# Editing a nanobody against a cytochrome b5 heme-binding domain-containing protein

Target, cytochrome b5 heme-binding domain-containing protein: MKEFTREELAQFDGQNGNKAYVAVKGVVYDVTGNAHWQAGEHHGVLAGKDVTEALSHSPHGDSVLAGLEKVGTLKD

Starting nanobody, numbered sequentially along the chain: QVQLVESGGGLVRTGGSLRLSCAASGSSLRKYQVKWYRQAPGLQREWIATIDILDDTNYASSVEGRFTGSRENEETVYLYLNNLEPEDTAVYYCEVRVVSENRDYWGQGTQVTVSS

Folding the sequences together gives this model.
């Protein structure tokens, strides 16, 4: 499985034909085309980033990750 | 700084094929996603293809199934244009966004003209 740097992850922001990826607790997920991540965004939380902290404040918690493909890990 | 040069454009008949190149002068493209755009006369620039850093590709619906992008090496990306139609007549550009610089780099464009 690929280890993503934060710079590499940032390229997957869901904009201008990009896939949308997010990192949660060190795991990178593909959220492209997911109904909860339209246009690389979920309730103001943007793709291309480590969203662990943002999701910890969400009433949905980690449930938004259900069924998403794991594509790698986040390196520092 | 990234300097991009497109090439491979030309005049081709309907149904024909071309291979466009996007080459980085003295720089590697390995760490950057490369996007292709086109601009027909009187129209806005249109995104048509992305080749990401994992070599996965994504296409606009107007070209999907006819155009194929691939990374040739660290300095060059290709866009294969197949089954060309007059509507594909445009100047074709490649673009690289360098996230750490918050900058987009564009080539000068290569003209594709499809005759009926």

Every structure here, and every gain, loss or lack of change in binding, was computed rather than measured.

## Y32R/T50K

Y32R in CDR1 and T50K in CDR2 had a negative predicted effect relative to the starting nanobody, which remained the template for editing. Binder Y32 had only grazed target Q11, and T50 had lain at the edge of target N16, G17 and N18. The candidate could not be placed reliably on the target. Long, positively charged side chains may have fitted poorly, but such faint original contacts explained little.

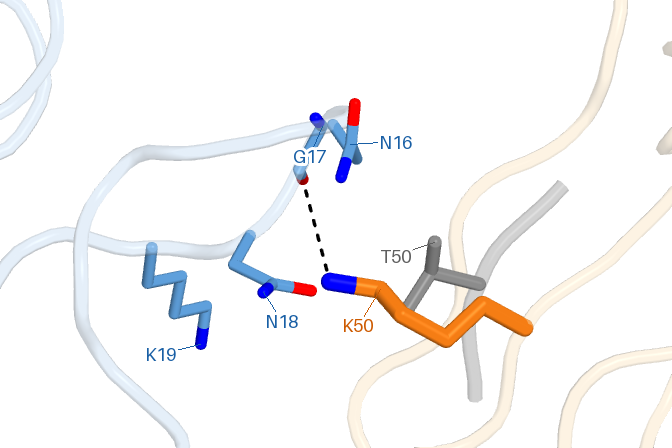
Binder edit T50K beside target N16, G17, N18 and K19, with the old side chain gray, the new one orange and target residues blue. Dashes in these pictures mark polar contacts in a single prediction; the text goes by what most predictions agree on, which may be fewer bonds.

## K31G/K35G/L54F

Predicted binding was essentially unchanged by K31G/K35G/L54F, and the edits were not kept. In CDR1, G31 preserved the backbone hydrogen bond to target Q11, while G35 lost the lysine's hydrogen bonds to target N16 and N18. In CDR2, the larger F54 reached beyond target K2 to F4 and F12. That added packing, with new contacts elsewhere to target E7 and G17, may have offset the loss.

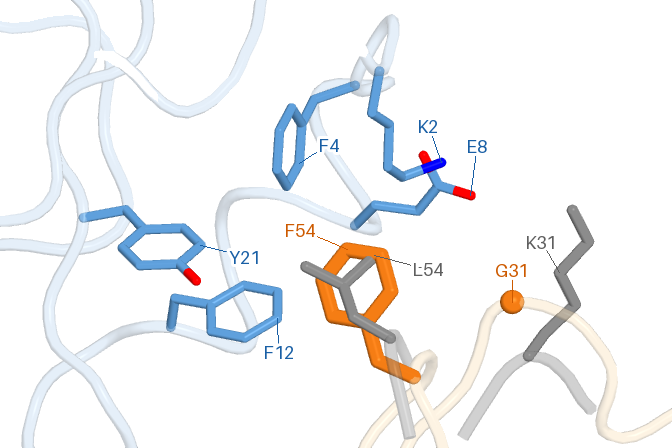
Binder edits L54F and K31G with target K2, F4, E8, F12 and Y21.

## L54A/S100A

L54A/S100A weakened predicted binding. In the template, L54 rested against target K2, and S100 in CDR3 made a backbone hydrogen bond to target E7. No dependable binding geometry emerged for the candidate. Alanine can keep a backbone bond but lacks leucine's reach, so lost packing was a plausible cause, though the edits were not separated.

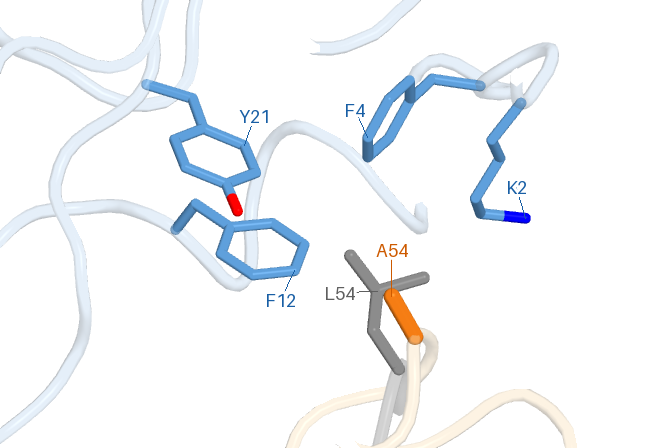
Binder edit L54A with target K2, F4, F12 and Y21.

## I53N/L54V/D56P

The predicted effect of I53N/L54V/D56P, all in CDR2, was negative. Binder I53 had packed against target E8 and F12, L54 had met target K2, and D56 had formed a salt bridge with target K19. The candidate's placement was uncertain. It made one hydrophobic side chain polar, shortened another and replaced a charge with a rigid proline, any of which could have unsettled the loop.

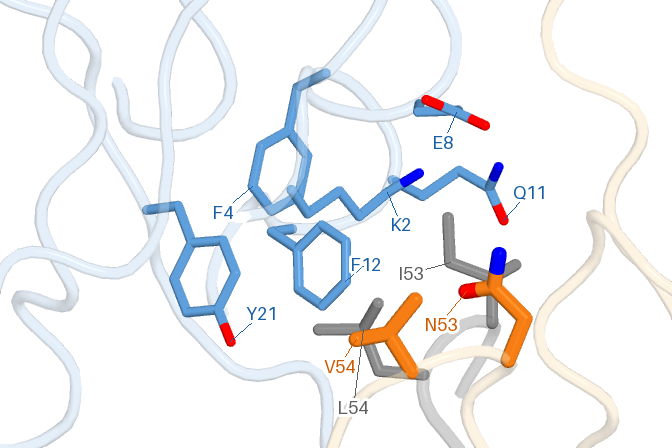
Binder edits I53N and L54V, overlaid on the template's pose, with target K2, E8, Q11 and F12.

## K31S/I53L

With K31S/I53L, predicted binding was stronger, and this candidate became the template. Binder S31 kept the backbone hydrogen bond to target Q11 and added packing and a hydrogen bond to target E8, whose carboxylate suits a hydroxyl donor. L53 retained target E8 and F12 and also reached K2, perhaps because leucine branches farther from the backbone than isoleucine. Binder Y32 and V99 gained contacts with target E7, while W47 lost its packing against target G17. Neither edit could be credited alone.

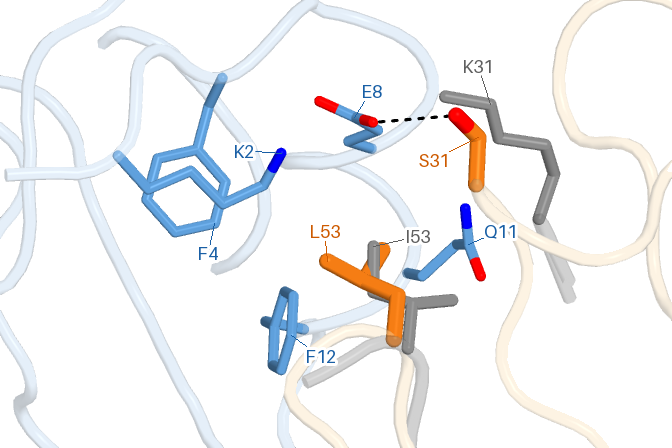
Binder edits I53L and K31S with target K2, F4, E8, Q11 and F12.

## L29I/D52N/T57V

L29I/D52N/T57V gave weaker predicted binding than the new template. Binder positions 29 and 57 had no lasting contact with the target before or after. N52 still lay against target F12 but, being neutral, lost the aspartate's salt bridge to target K19. Binder S31 also lost its packing against target E8. New contacts from binder K35 and W47 to target N16 apparently did not compensate.

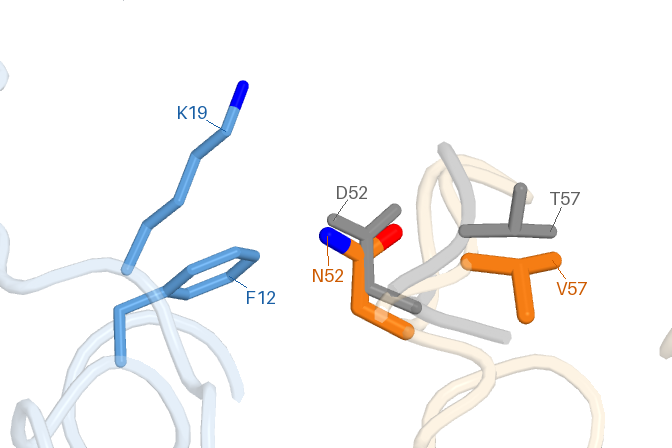
Binder edits D52N and T57V with target F12 and K19.

## D52N/D56N

D52N/D56N had a strongly negative predicted effect. Both CDR2 aspartates had formed salt bridges with target K19, and the candidate had no well-defined position on the target. Asparagine is nearly the same size as aspartate, which suggested that the harm came from removing both negative charges beside that lysine.

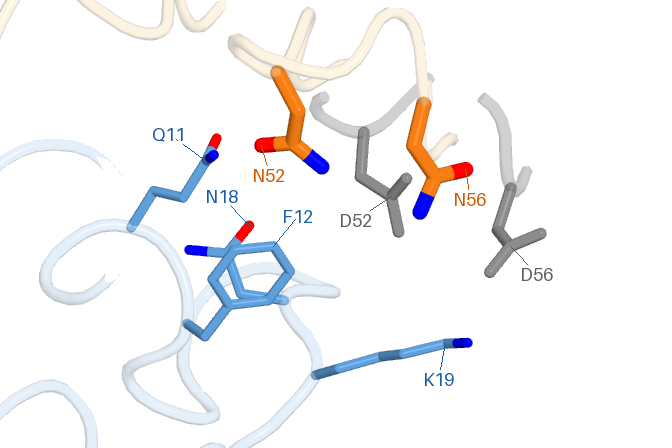
Binder edits D52N and D56N with target Q11, F12, N18 and K19.

## L53T/D56E

Predicted binding was much weaker after L53T/D56E. Template L53 had covered target K2, E8 and F12, while D56 had paired with target K19. The candidate's contacts could not be read with confidence. Threonine offers less hydrophobic surface, and glutamate holds the same charge farther out, so poorer packing or a misplaced salt bridge may have been responsible.

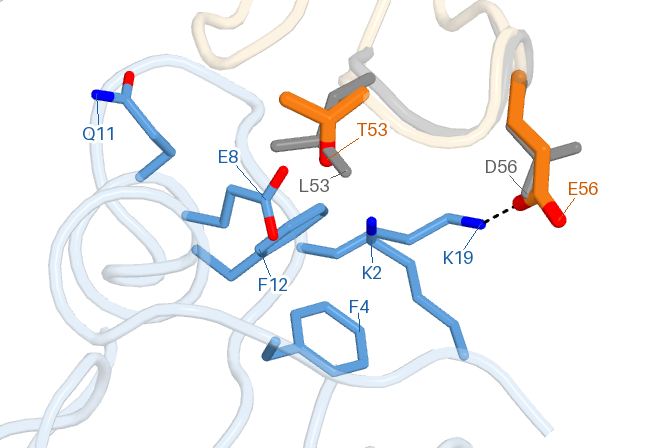
Binder edits L53T and D56E with target K2, E8, F12 and K19.

## Y32W/R97G

For Y32W/R97G, the predicted effect was large and negative. Binder Y32 had leaned against target E7, which R97 in CDR3 only brushed. No trustworthy arrangement of the complex was found. Tryptophan may have been too bulky, or glycine may have loosened CDR3, but the contacts did not decide between these readings.

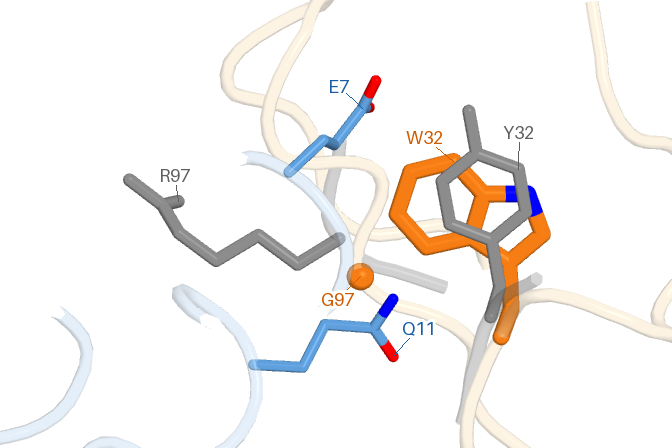
Binder edits Y32W and R97G with target E7 and Q11.

## Q33A/D52N/T57V

Q33A/D52N/T57V made predicted binding much stronger, and all three edits entered the template. In CDR1, A33 kept the backbone hydrogen bond to target Q11 but gave up glutamine's bond to target N18. N52 again kept target F12 and lost the K19 salt bridge, and V57 made no steady contact.

The surrounding contacts shifted. Binder Y32 gained packing against target Q11, K35 settled against target N16, and framework Y37 hydrogen-bonded to that same asparagine. Binder S31 and K35 lost their respective bonds to target Q11 and N18, and L54 left target Y21.

D52N/T57V had been unfavorable alongside L29I on the same template, so the difference lay in adding Q33A, keeping L29, or both. A smaller residue at position 33 may have let the surfaces fit more closely.

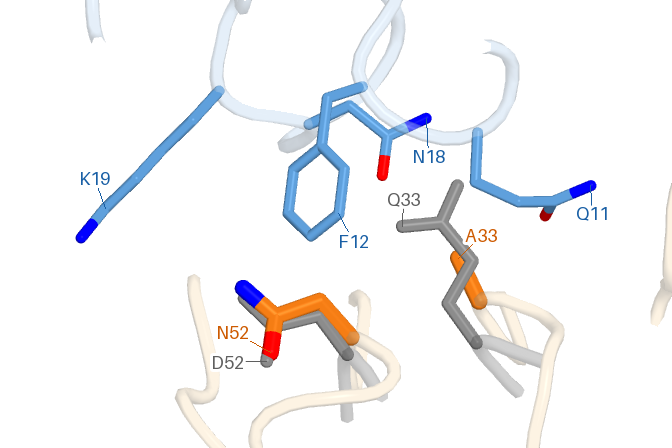
Binder edits Q33A and D52N with target Q11, F12, N18 and K19.

## A33P/N52D/D104N

Against the updated template, A33P/N52D/D104N had a strongly negative predicted effect. Binder A33 had bonded through its backbone to target Q11, N52 had touched target F12, and D104 in CDR3 had no stable partner on the target. The candidate's binding mode was unresolved. Proline, which lacks an amide hydrogen and restricts the backbone, was a likely culprit, since earlier templates had accommodated D52.

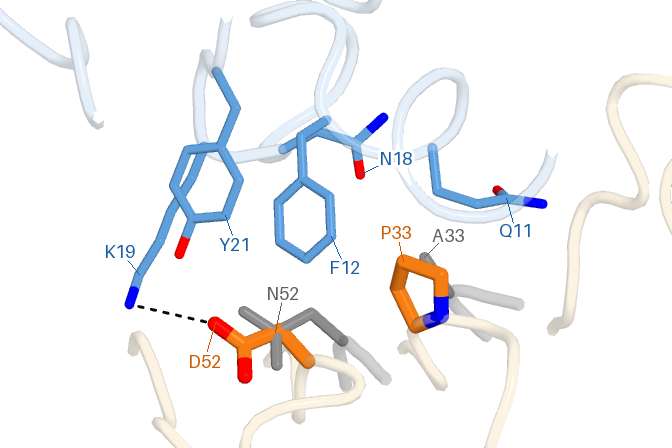
Binder edits N52D and A33P with target Q11, F12, N18, K19 and Y21.

## D55G/N58Y

The predicted effect of D55G/N58Y in CDR2 was positive, and the pair was carried forward. Binder N58 had touched target G17 and hydrogen-bonded to its backbone. Y58 traded that bond for broader packing across target G17, N18 and K19, as a flat ring can against a loop.

Binder T50 and N52 gained contacts with target N18. Meanwhile, W47 lost its bond to target N16, T50 left target G17, and L53 left target K2. Binder position 55 made no steady contact in either form, although glycine's flexibility may have contributed.

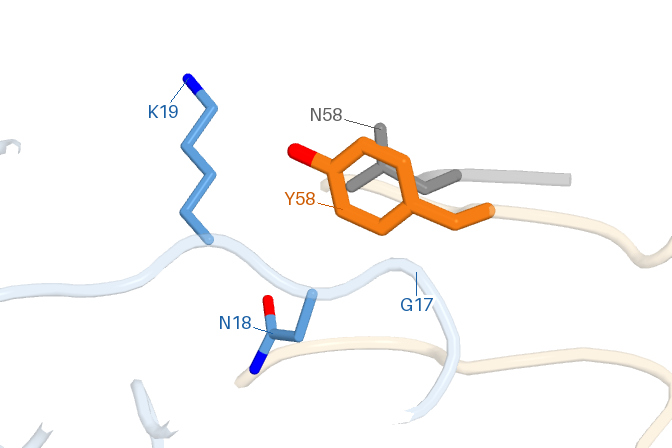
Binder edit N58Y with target G17, N18 and K19.

## Y32S/L54Q/S100N

Y32S/L54Q/S100N left predicted binding far weaker than that of the new template. Binder Y32 had packed against target E7 and Q11, L54 had covered target K2 and F12, and S100 had held target E7 through backbone and side-chain hydrogen bonds. No convincing complex was obtained. Losing an aromatic ring, a hydrophobic side chain and a well-placed hydroxyl may have disturbed all three CDRs.

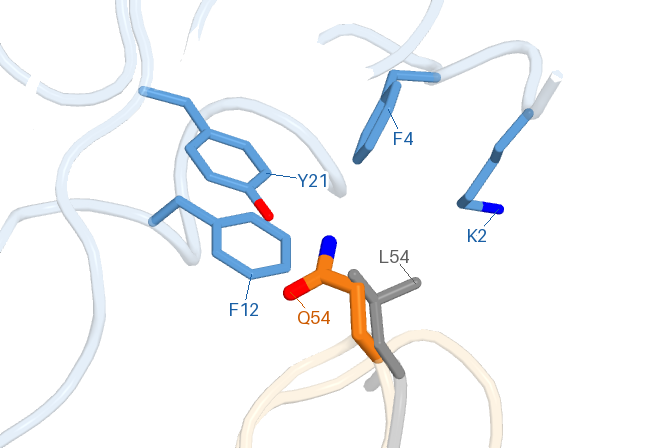
Binder edit L54Q, overlaid on the template's pose, with target K2, F4, F12 and Y21.

## L53F/S100A

L53F/S100A produced a large negative predicted effect. Binder F53 kept leucine's contacts with target E8, Q11 and F12, adding K2, F4 and a backbone hydrogen bond to Q11. A100 kept the backbone bond to target E7 but lost the one made by serine's hydroxyl. That loss may have been costly, or the larger ring may have fitted with strain despite its wider reach.

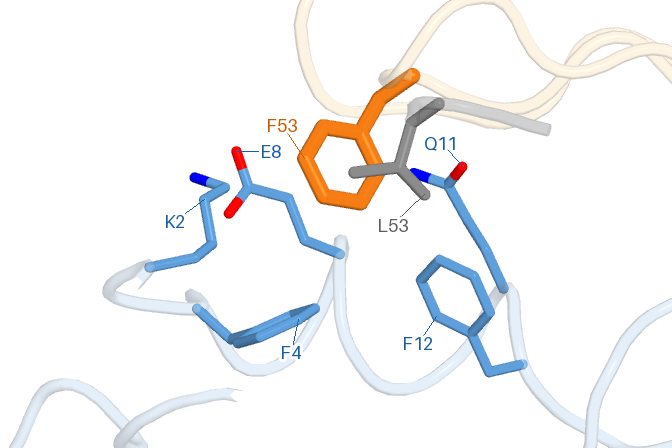
Binder edit L53F with target K2, F4, E8, Q11 and F12.

## Y32H/S100Y

Predicted binding became much weaker with Y32H/S100Y. Binder H32 only skimmed target E7 and Q11, where tyrosine had packed. Y100 retained the backbone bond to target E7 without the side-chain bond, and N52 lost its hydrogen bond to target N18. This again suggested a role for serine's short hydroxyl group, though the smaller ring at position 32 could have mattered as much.

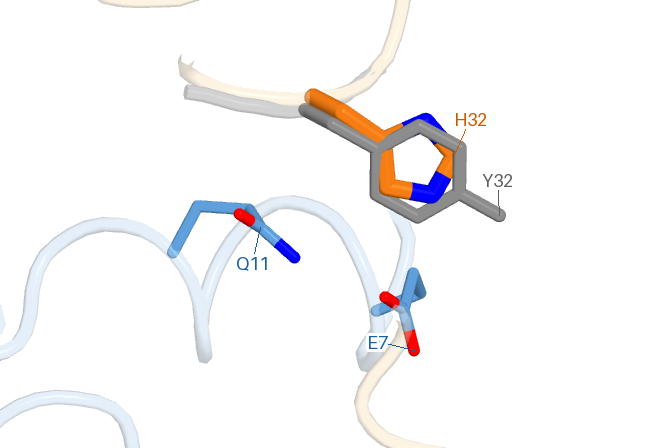
Binder edit Y32H with target E7 and Q11.

## Y32K/A33S/T50L

The candidate carrying Y32K/A33S/T50L showed far weaker predicted binding. Binder K32 lost target E7, despite the complementary charge, and scarcely reached Q11. S33 added a hydrogen bond to target Q11, while L50 touched target N16 and N18 but lost threonine's bond to the N16 backbone. Bonds from binder Y37 to target N16 and from R97 to target Q11 also vanished. Extra bulk at positions 33 and 50 may have shifted the fit.

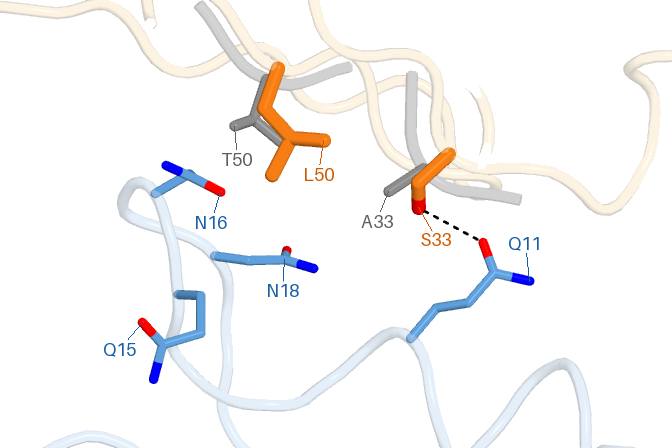
Binder edits T50L and A33S with target Q11, Q15, N16 and N18.

## R97Y/V98N

R97Y/V98N in CDR3 had a strongly negative predicted effect, so the template stood. Binder R97 had made a backbone hydrogen bond with target Q11, and V98 had only glanced off target E7. The candidate could not be positioned with confidence. A changed CDR3 shape was possible, but no new contacts were available to support that.

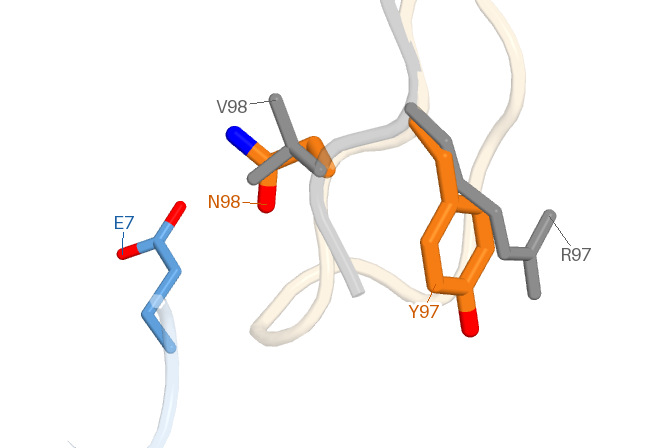
Binder edits R97Y and V98N with target E7.

## The resulting design

The best design overall was the D55G/N58Y candidate, which carried K31S/Q33A/D52N/I53L/D55G/T57V/N58Y relative to the start. Its predicted binding was much stronger than the starting nanobody's, and its interface was modelled with confidence.

Final sequence: QVQLVESGGGLVRTGGSLRLSCAASGSSLRSYAVKWYRQAPGLQREWIATINLLGDVYYASSVEGRFTGSRENEETVYLYLNNLEPEDTAVYYCEVRVVSENRDYWGQGTQVTVSS

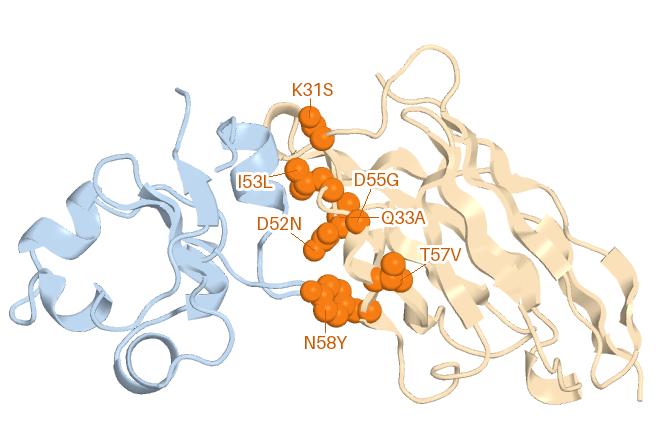
The whole final complex, with the target pale blue, the binder pale orange and side chains that differ from the start as orange spheres.

## What this target wants from a binder

Along the target's helical residues E7, E8, A10 and Q11, the predictions favored small hydroxyl groups facing the glutamates: binder S31 for E8 and S100 for E7. They also favored tyrosine at binder position 32 and a small alanine at 33, with backbone hydrogen bonds involving positions 33, 97, 99 and 100.

Around target F12 and K2, they favored hydrophobic side chains, with leucine at binder positions 53 and 54. Along the target loop from N16 to K19, they favored hydrogen bonds from binder Y37, T50 and N52, packing from K35 and W47, and an aromatic ring at 58. Binder D56, an early salt-bridge partner of target K19, stayed in every template.

The predictions disfavored candidates that shortened binder residues 53 or 54 or made them polar, enlarged T50, introduced proline at 33 or 56, or replaced Y32, D56, R97 or S100. Because every candidate combined edits, these preferences remained inferences about individual positions.